# Shaping a nanobody against barrier-to-autointegration factor 1

The surface this nanobody covers on barrier-to-autointegration factor 1, from Rhabditida nematodes, is a patch of helices rich in leucine and aromatic side chains. Loops carrying lysines and glutamates border it, and the target's chain ends at one edge in an isoleucine.

Target sequence: MTSTSVKHREFVSEPMGEKEVTAVAGIGPTYGEKLSKAGFDKAYVLFGQFLLLKKEKELFVDWLKEVAGVSSNHALSAYNCLNEWSEQYI

Starting nanobody: EVQLLESGGGEVQPGGSLRLSCAASGFTTPILASSWYRQAPGKQREWVSVILLKGIIYYAESVKGRFTISRDNAKNTLYLQMSSLRAEDTAVYYCAKFVEYPLGGHDTYWGQGTLVTVKP

Computed backbone of the complex, before any changes:
């Protein structure tokens, strides 16, 4: 069983507000900088992309690899984080 | 059948205002998110704003303070009030609605778009 990180639990504990994209589990400073340069500097912009890709795990993971070189494990962490957030707040 | 019909586009001078509407019909499941996107000629489609089922609203930074998303559930209509319009707001604006089916799976429905032109 895969455990969730503290970062994951903190992100899903409240509405995302104006949090930086680096607040999303799996998105550290390096990936966050690449995403920000591509126009995804806030968590809610990344969430918009997540919805555009229909909450489909494989589409979102592949997109993160393409846009910011995010590794499979980190991209899956980001997917799970946003997916759980959406189940609570959407 | 599901239909999304945008209206309210047109030509406007810089600093002007327009109100876009998106009338929805035929949905049999709750709409989880309602969004506006835009696409300028030769550019990729760009997210503008979203309102979630529970009412949380977000805006792209480029439109914050100038655009307001809202909905009228009685009319099944989504709105985008645009003010202080600039030349860079010229685009085709699309309504998009994100749904989840009862047995799982998700889909996004799109309108055909309405053109907004901000004159130089």
């Amino acid at each position: 069983m895969t455990s969730t990180s503290v970062k994951h639990r903190e992100f899903v504990s409240e509405p995302m507000g104006e949090k930086e994209v680096t607040a999303v589990a799996g998105i550290g400073p390096t990936y966050g900088e690449k995403l920000s340069k591509a126009g995804f500097d806030k968590a809610y912009v990344l969430f918009g992309q997540f919805l555009l890709l229909k909450k489909e795990k494989e589409l979102f993971v592949d997109w993160l690899k393409e846009v910011a070189g995010v590794s499979s494990n980190h991209a899956l962490s980001a997917y799970n984080c946003l997916n759980e957030w959406s189940e609570q707040y959407i | 059948e599901v239909q999304l019909l945008e209206s309210g586009g047109g030509e406007v001078q810089p600093g002007g205002s327009l109100r876009l509407s998106c009338a929805a019909s035929g949905f049999t499941t709750p709409i989880l998110a309602s969004s506006w996107y835009r696409q300028a000629p030769g550019k990729q489609r760009e997210w503008v704003s979203v309102i979630l089922l529970k009412g949380i609203i977000y805006y792209a930074e480029s439109v914050k303070g100038r655009f307001t998303i809202s909905r009228d559930n009685a009319k099944n209509t989504l709105y985008l009030q645009m003010s202080s319009l600039r030349a860079e707001d010229t685009a085709v604006y699309y309504c998009a609605k994100f749904v989840e089916y009862p047995l799982g799976g998700h889909d996004t429905y799109w309108g055909q778009g309405t053109l907004v032109t901000v004159k130089p």

Residues are numbered sequentially along each chain, without an antibody numbering scheme, and CDR1, CDR2 and CDR3 are the nanobody's variable loops. Every structure and outcome here is a computer prediction, and no binding has been measured. Each candidate is made from the best design so far and compared with it.

## Around the target's Leu51 and Ile90

The first candidate combines two binder changes, Leu32 to Gly in CDR1 and Phe98 to Trp in CDR3. Leu32 rests against the target's terminal Ile90, while Phe98 touches target Leu51, Lys54, Lys55 and Ile90. The pair is computed to be unfavorable, and the nanobody can no longer be placed reliably on the target. Glycine removes a nonpolar contact and tryptophan may crowd its neighbors, but their effects cannot be separated here.

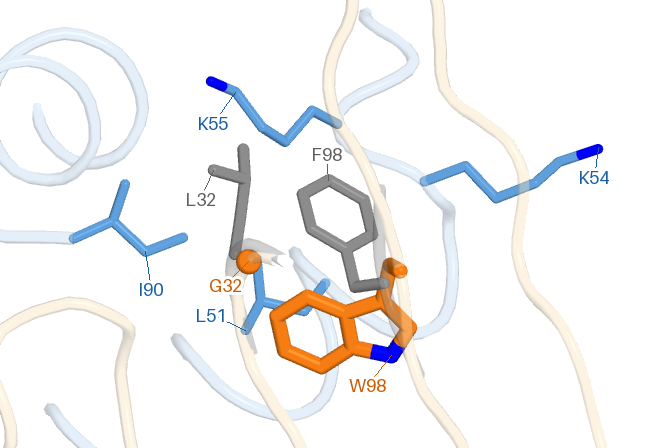
Leu32 to Gly and Phe98 to Trp are overlaid on the earlier pose, with old side chains in gray, new ones in orange, and target Leu51, Lys54, Lys55 and Ile90 in blue. Throughout, dashed lines are the polar contacts of just the one model drawn; some don't hold up in repeat predictions, and the text doesn't count them.

Binder Phe98 to Gln, made alone, replaces the ring lying against target Leu51, Ile90 and the two lysines with a flexible amide. This is computed to be strongly unfavorable. No dependable arrangement of the complex emerges, so the new contacts are unknown. Lysine has a long hydrocarbon stem beneath its charged tip, so this site is probably more hydrophobic than its residue names suggest.

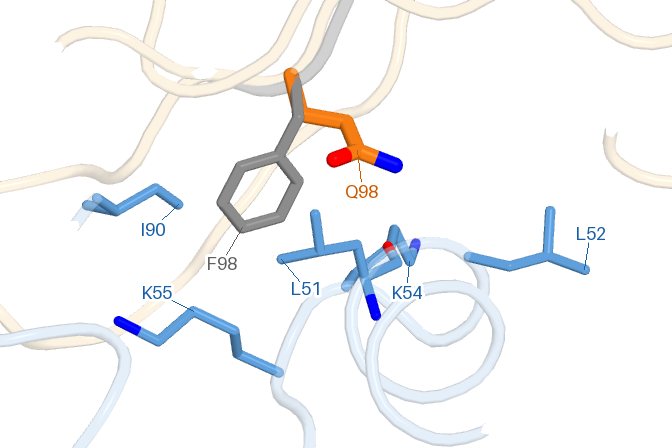
Phe98 to Gln is overlaid on the earlier pose beside target Leu51, Leu52, Lys54, Lys55 and Ile90.

In CDR1, Ala33 only grazes target Leu51. Changing Ala33 to Trp, the largest side chain, is computed to be unfavorable and leaves the binding geometry uncertain. A light contact does not always mean that there is space to fill, and the indole may simply not fit.

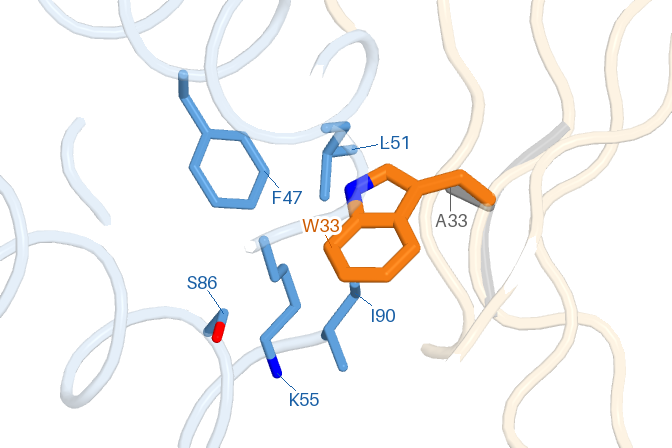
Ala33 to Trp is superimposed on the earlier pose among target Phe47, Leu51, Lys55, Ser86 and Ile90.

Binder Phe98 to Tyr adds a hydroxyl to the ring that meets target Leu51, Lys54, Lys55 and Ile90. The computed effect is unfavorable, with no trustworthy placement of the binder. Being aromatic is apparently not enough: a hydroxyl needs room, and burying it is costly unless it finds a hydrogen-bond partner.

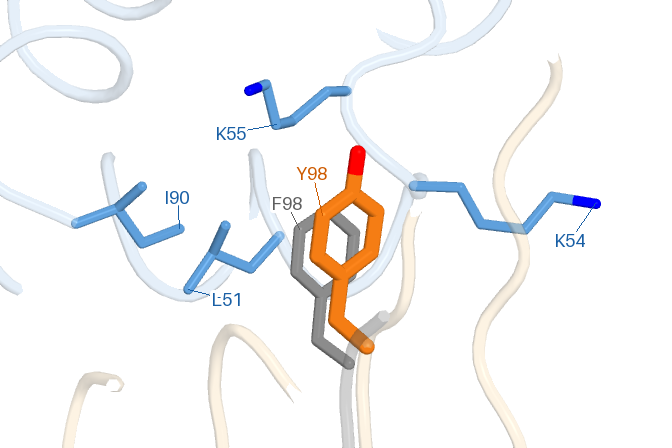
Phe98 to Tyr is shown with target Leu51, Lys54, Lys55 and Ile90.

The binder's Leu52, in CDR2, nestles against target Phe47, Trp85 and Ile90. Leu52 to Ile keeps the same atoms but moves the branch next to the backbone. It is computed to be unfavorable, and the position of the nanobody becomes unclear. Since size and hydrophobicity hardly differ, shape is the likely cause.

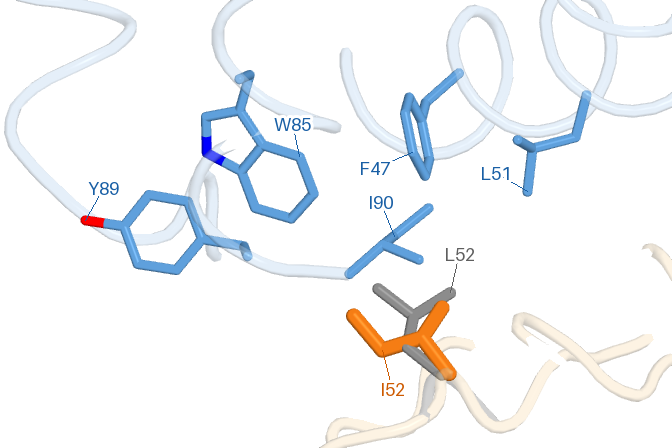
Binder Leu52 to Ile appears among target Phe47, Leu51, Trp85, Tyr89 and Ile90.

Leu32 to Ala trims the CDR1 side chain that leans on target Ile90 down to a methyl group. The candidate is computed to be unfavorable and yields no well-defined complex. Alanine probably cannot reach far enough to cover the isoleucine.

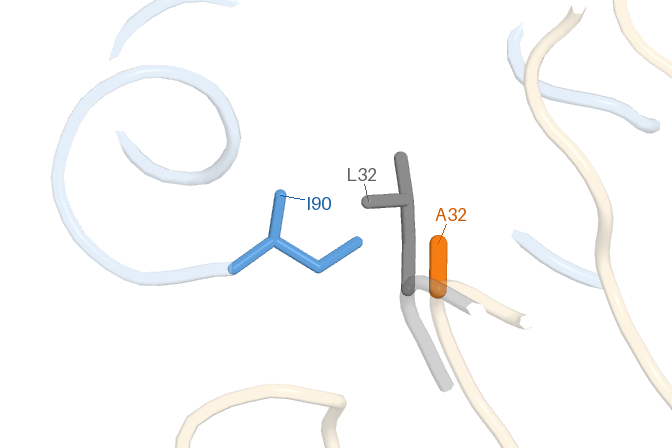
Leu32 to Ala is shown beside target Ile90.

With Phe98 to Asn, a short amide replaces the binder ring that spans target Leu51, Lys54, Lys55 and Ile90. The result is computed to be very unfavorable, and the contacts cannot be read with confidence. As with glutamine, the likely problem is a polar group where a broad nonpolar surface used to lie.

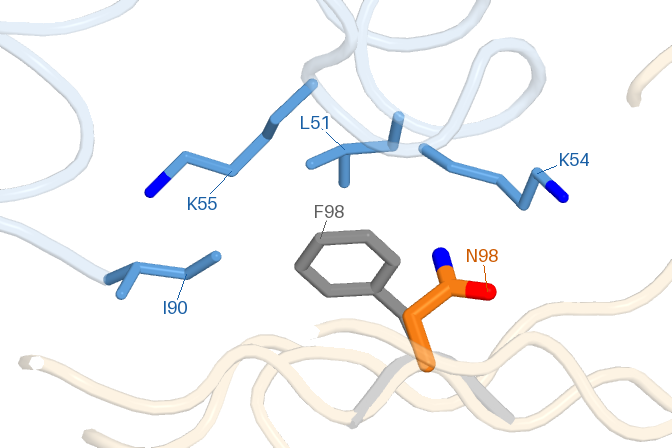
Phe98 to Asn is overlaid on the earlier pose with target Leu51, Lys54, Lys55 and Ile90.

Binder Leu32 to Asn offers target Ile90 a polar neighbor with roughly the outline of the leucine it normally touches. This too is computed to be unfavorable, without a settled binding mode. A similar outline seems insufficient, perhaps because an amide gives up contact with water and gets no hydrogen bond from an isoleucine side chain.

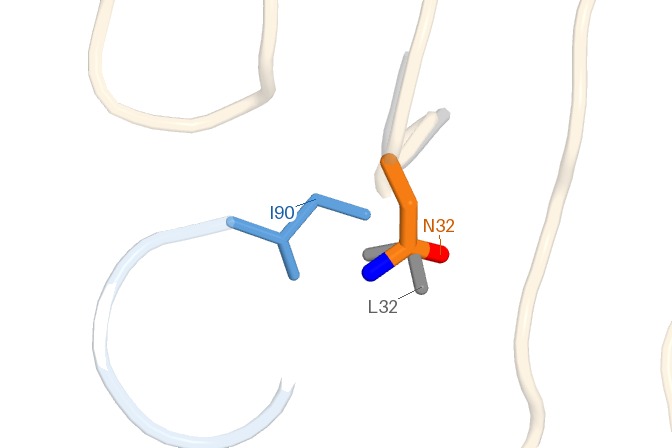
Leu32 to Asn is superimposed on the earlier pose next to target Ile90.

## The lysine loop and the neighboring chain end

In CDR3, His106 lies against target Lys55. His106 to Gln is computed to be about neutral, so it is not carried forward. The glutamine rests against target Lys54 and hydrogen-bonds to its backbone. Elsewhere, binder Glu100 gains a salt bridge with target Lys55, while binder Glu61 comes close to the like-charged target Glu18. These gains and costs may cancel, a reminder that a new hydrogen bond need not improve a design.

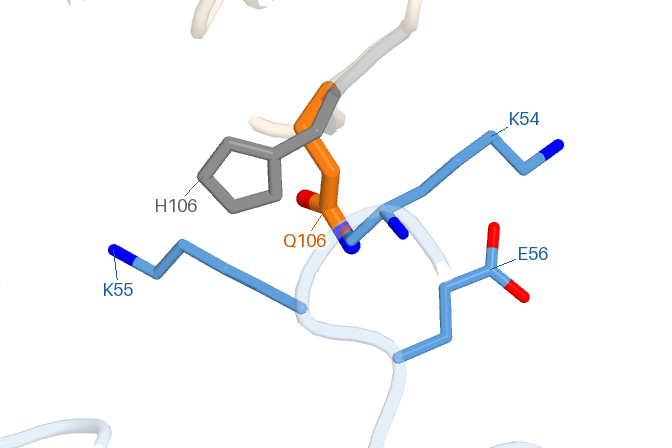
His106 to Gln is shown with target Lys54, Lys55 and Glu56.

Leu32 to Asp puts a negative charge where the binder's leucine touches target Ile90. The change is computed to be unfavorable, and the model cannot orient the nanobody with confidence. A carboxylate is a poor partner for a hydrocarbon side chain, and it might also be repelled by the target's terminal carboxylate.

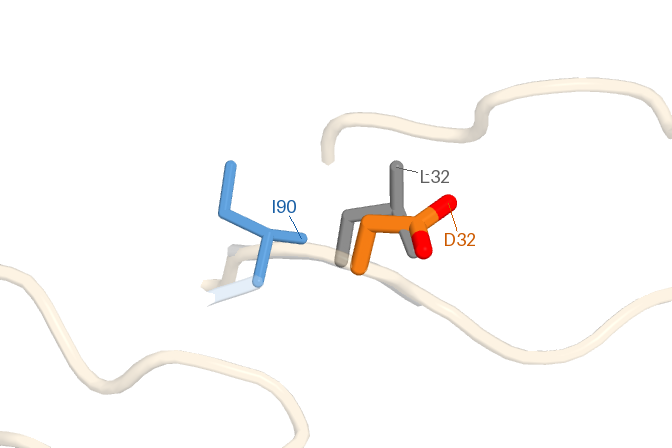
Leu32 to Asp appears next to target Ile90.

Another candidate pairs Leu32 to Tyr in CDR1 with Ile56 to Trp in CDR2, where the original residues contact target Ile90 and Trp85, respectively. Together they are computed to be unfavorable, and no reliable complex is predicted. Either ring could be too bulky for its site, but neither change is tested alone.

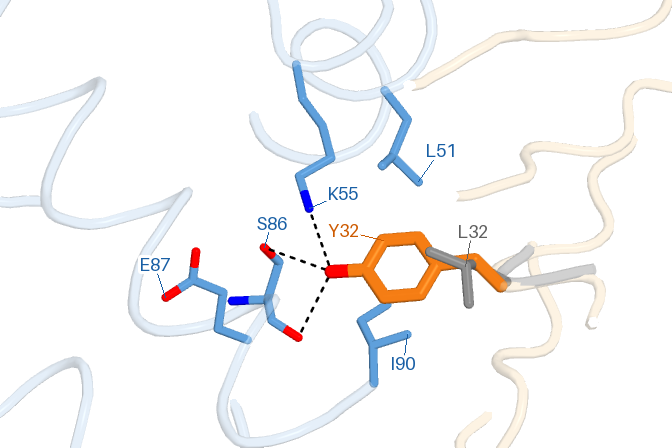
Leu32 to Tyr is shown with target Leu51, Lys55, Ser86, Glu87 and Ile90.

Binder Phe98 to Ile keeps a hydrophobic residue at the position touching target Leu51, Lys54, Lys55 and Ile90. Its computed effect is unfavorable, and the binder's placement is again in doubt. Like tyrosine, isoleucine costs less than the two amides, which suggests that nonpolar bulk helps and that phenylalanine supplies it in the most suitable shape. The starting nanobody remains the best design so far.

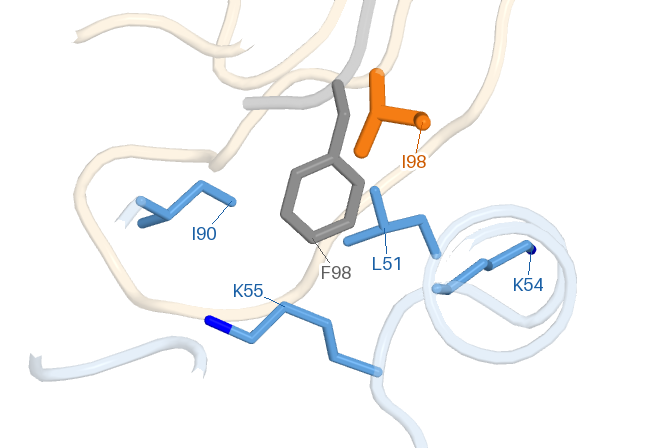
Phe98 to Ile appears among target Leu51, Lys54, Lys55 and Ile90.

## The patch at the target's Met16 and Tyr44

Tyr58, in CDR2, lies across target Met16, Gly17 and Tyr44. Tyr58 to Phe removes only its hydroxyl. This is computed to be favorable, and the candidate becomes the best design so far. The ring keeps its contacts with Met16 and Tyr44 and loses the one with Gly17. Those contacts do not explain the gain by themselves, though the hydroxyl may have been partly buried without a good partner.

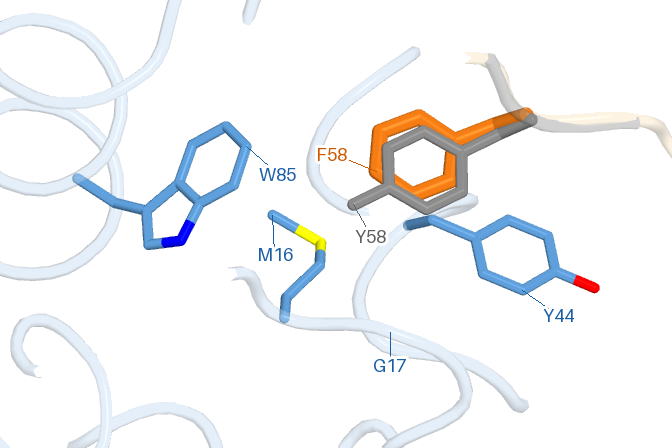
Tyr58 to Phe is shown with target Met16, Gly17, Tyr44 and Trp85.

## The helix end and the loops around it

On the design carrying Phe58, Thr108 to Asn alters a CDR3 residue that only brushes target Leu51. The change is computed to be strongly favorable and is kept. Asn108 hydrogen-bonds to the backbone of target Leu51 and Leu52, while binder His106 loses a hydrogen bond that it makes to the backbone of target Lys54 in the preceding design.

The two target leucines sit at the end of a helix, where backbone carbonyls typically lack the partners that another turn would provide. Asparagine's amide can donate hydrogen bonds to such groups, so it probably caps the helix in a way that threonine cannot.

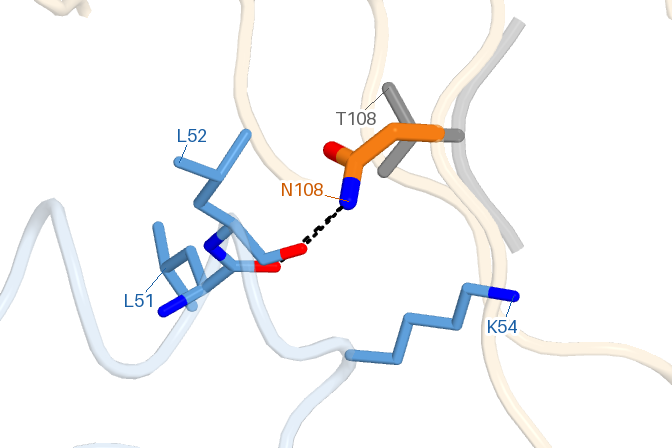
Thr108 to Asn is shown with target Leu51, Leu52 and Lys54.

Phe98 to Gln now returns in a binder carrying Phe58 and Asn108, again replacing the ring against target Leu51, Lys54, Lys55 and Ile90. Once more it is computed to be strongly unfavorable, with no convincing arrangement of the two proteins. The added hydrogen bonds nearby apparently cannot stand in for the ring's packing, and Phe98 stays.

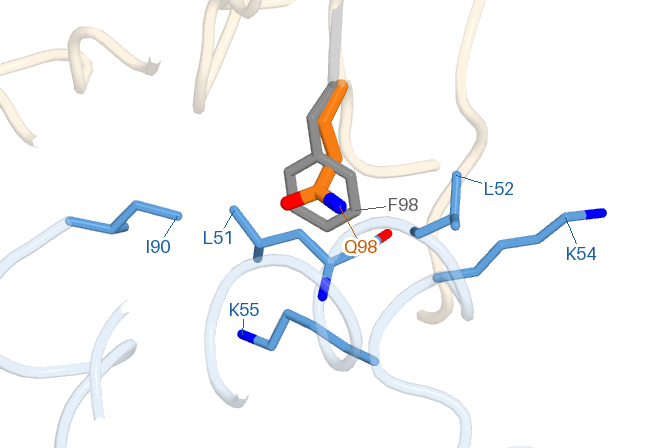
Phe98 to Gln is superimposed on the earlier pose among target Leu51, Leu52, Lys54, Lys55 and Ile90.

Leu103 to Ser and Gly105 to Lys come together in CDR3, at positions that have no lasting contact with the target. The combination is computed to be favorable, and both changes join the best design so far. Lys105 forms a salt bridge with target Glu56, while Ser103 still has no regular partner. The charge pair is a plausible reason for the gain, but serine could also suit an exposed loop better than leucine, so neither change can take the credit alone.

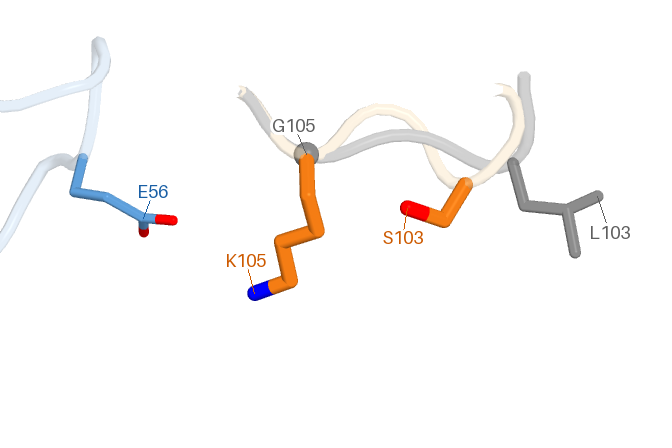
Leu103 to Ser and Gly105 to Lys are shown with target Glu56.

Leu32 to Val shortens the CDR1 side chain against target Ile90 while keeping it branched and nonpolar. The effect is computed to be strongly unfavorable, and the leucine is retained. Val32 still touches Ile90, but binder Phe98 loses its contact with that residue, and binder Ile56 picks up one with target Tyr89. Leucine's reach may help hold the target's chain end where Phe98 can also meet it.

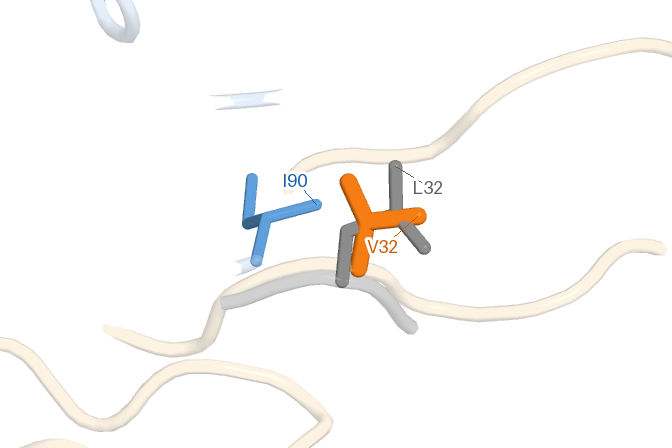
Leu32 to Val appears beside target Ile90.

## The interface as a whole

The best design overall carries Tyr58 to Phe, Leu103 to Ser, Gly105 to Lys and Thr108 to Asn. Relative to the start, this set is computed to be strongly favorable, and the interface is predicted with confidence.

Final nanobody: EVQLLESGGGEVQPGGSLRLSCAASGFTTPILASSWYRQAPGKQREWVSVILLKGIIFYAESVKGRFTISRDNAKNTLYLQMSSLRAEDTAVYYCAKFVEYPSGKHDNYWGQGTLVTVKP

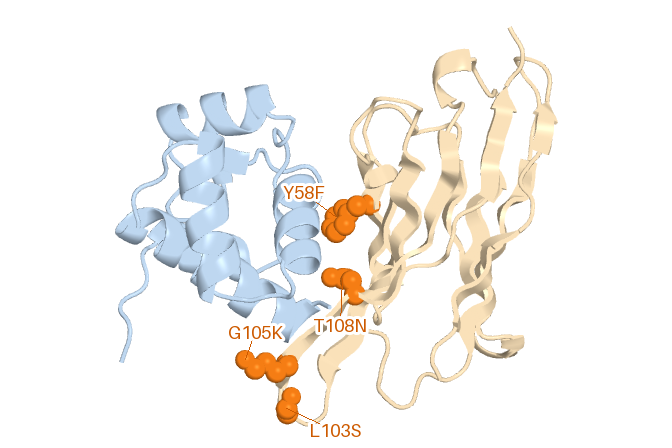
The whole final complex is shown with the target in pale blue, the binder in pale orange and the side chains that differ from the start as orange spheres.

The predictions favor a binder that fits closely around the target's Ile90, with leucine at binder positions 32 and 52 and phenylalanine at 98. In the modelled complex, binder Leu53 and Lys54 also hold Ile90 through backbone hydrogen bonds. Binder Trp47, Ile56 and Trp110 cover target Tyr44, Trp85 and Leu52, respectively, although no candidate isolates their contributions.

Around that core, the predictions favor phenylalanine over tyrosine at binder position 58 and, above all, asparagine at 108 to meet the backbone at the helix end. Lysine at 105, facing target Glu56, is favored in company with serine at 103. It joins modelled salt bridges from binder Lys64 to target Glu18 and from binder Asp107 to target Lys54.

The changes to avoid, by these predictions, are smaller or polar residues at binder position 32, tryptophan at 33, and amides in place of Phe98. Even close substitutes, such as Val32, Ile52 and Tyr98, are computed to be unfavorable, so this target appears to want the shape of its hydrophobic partners matched as closely as their chemistry.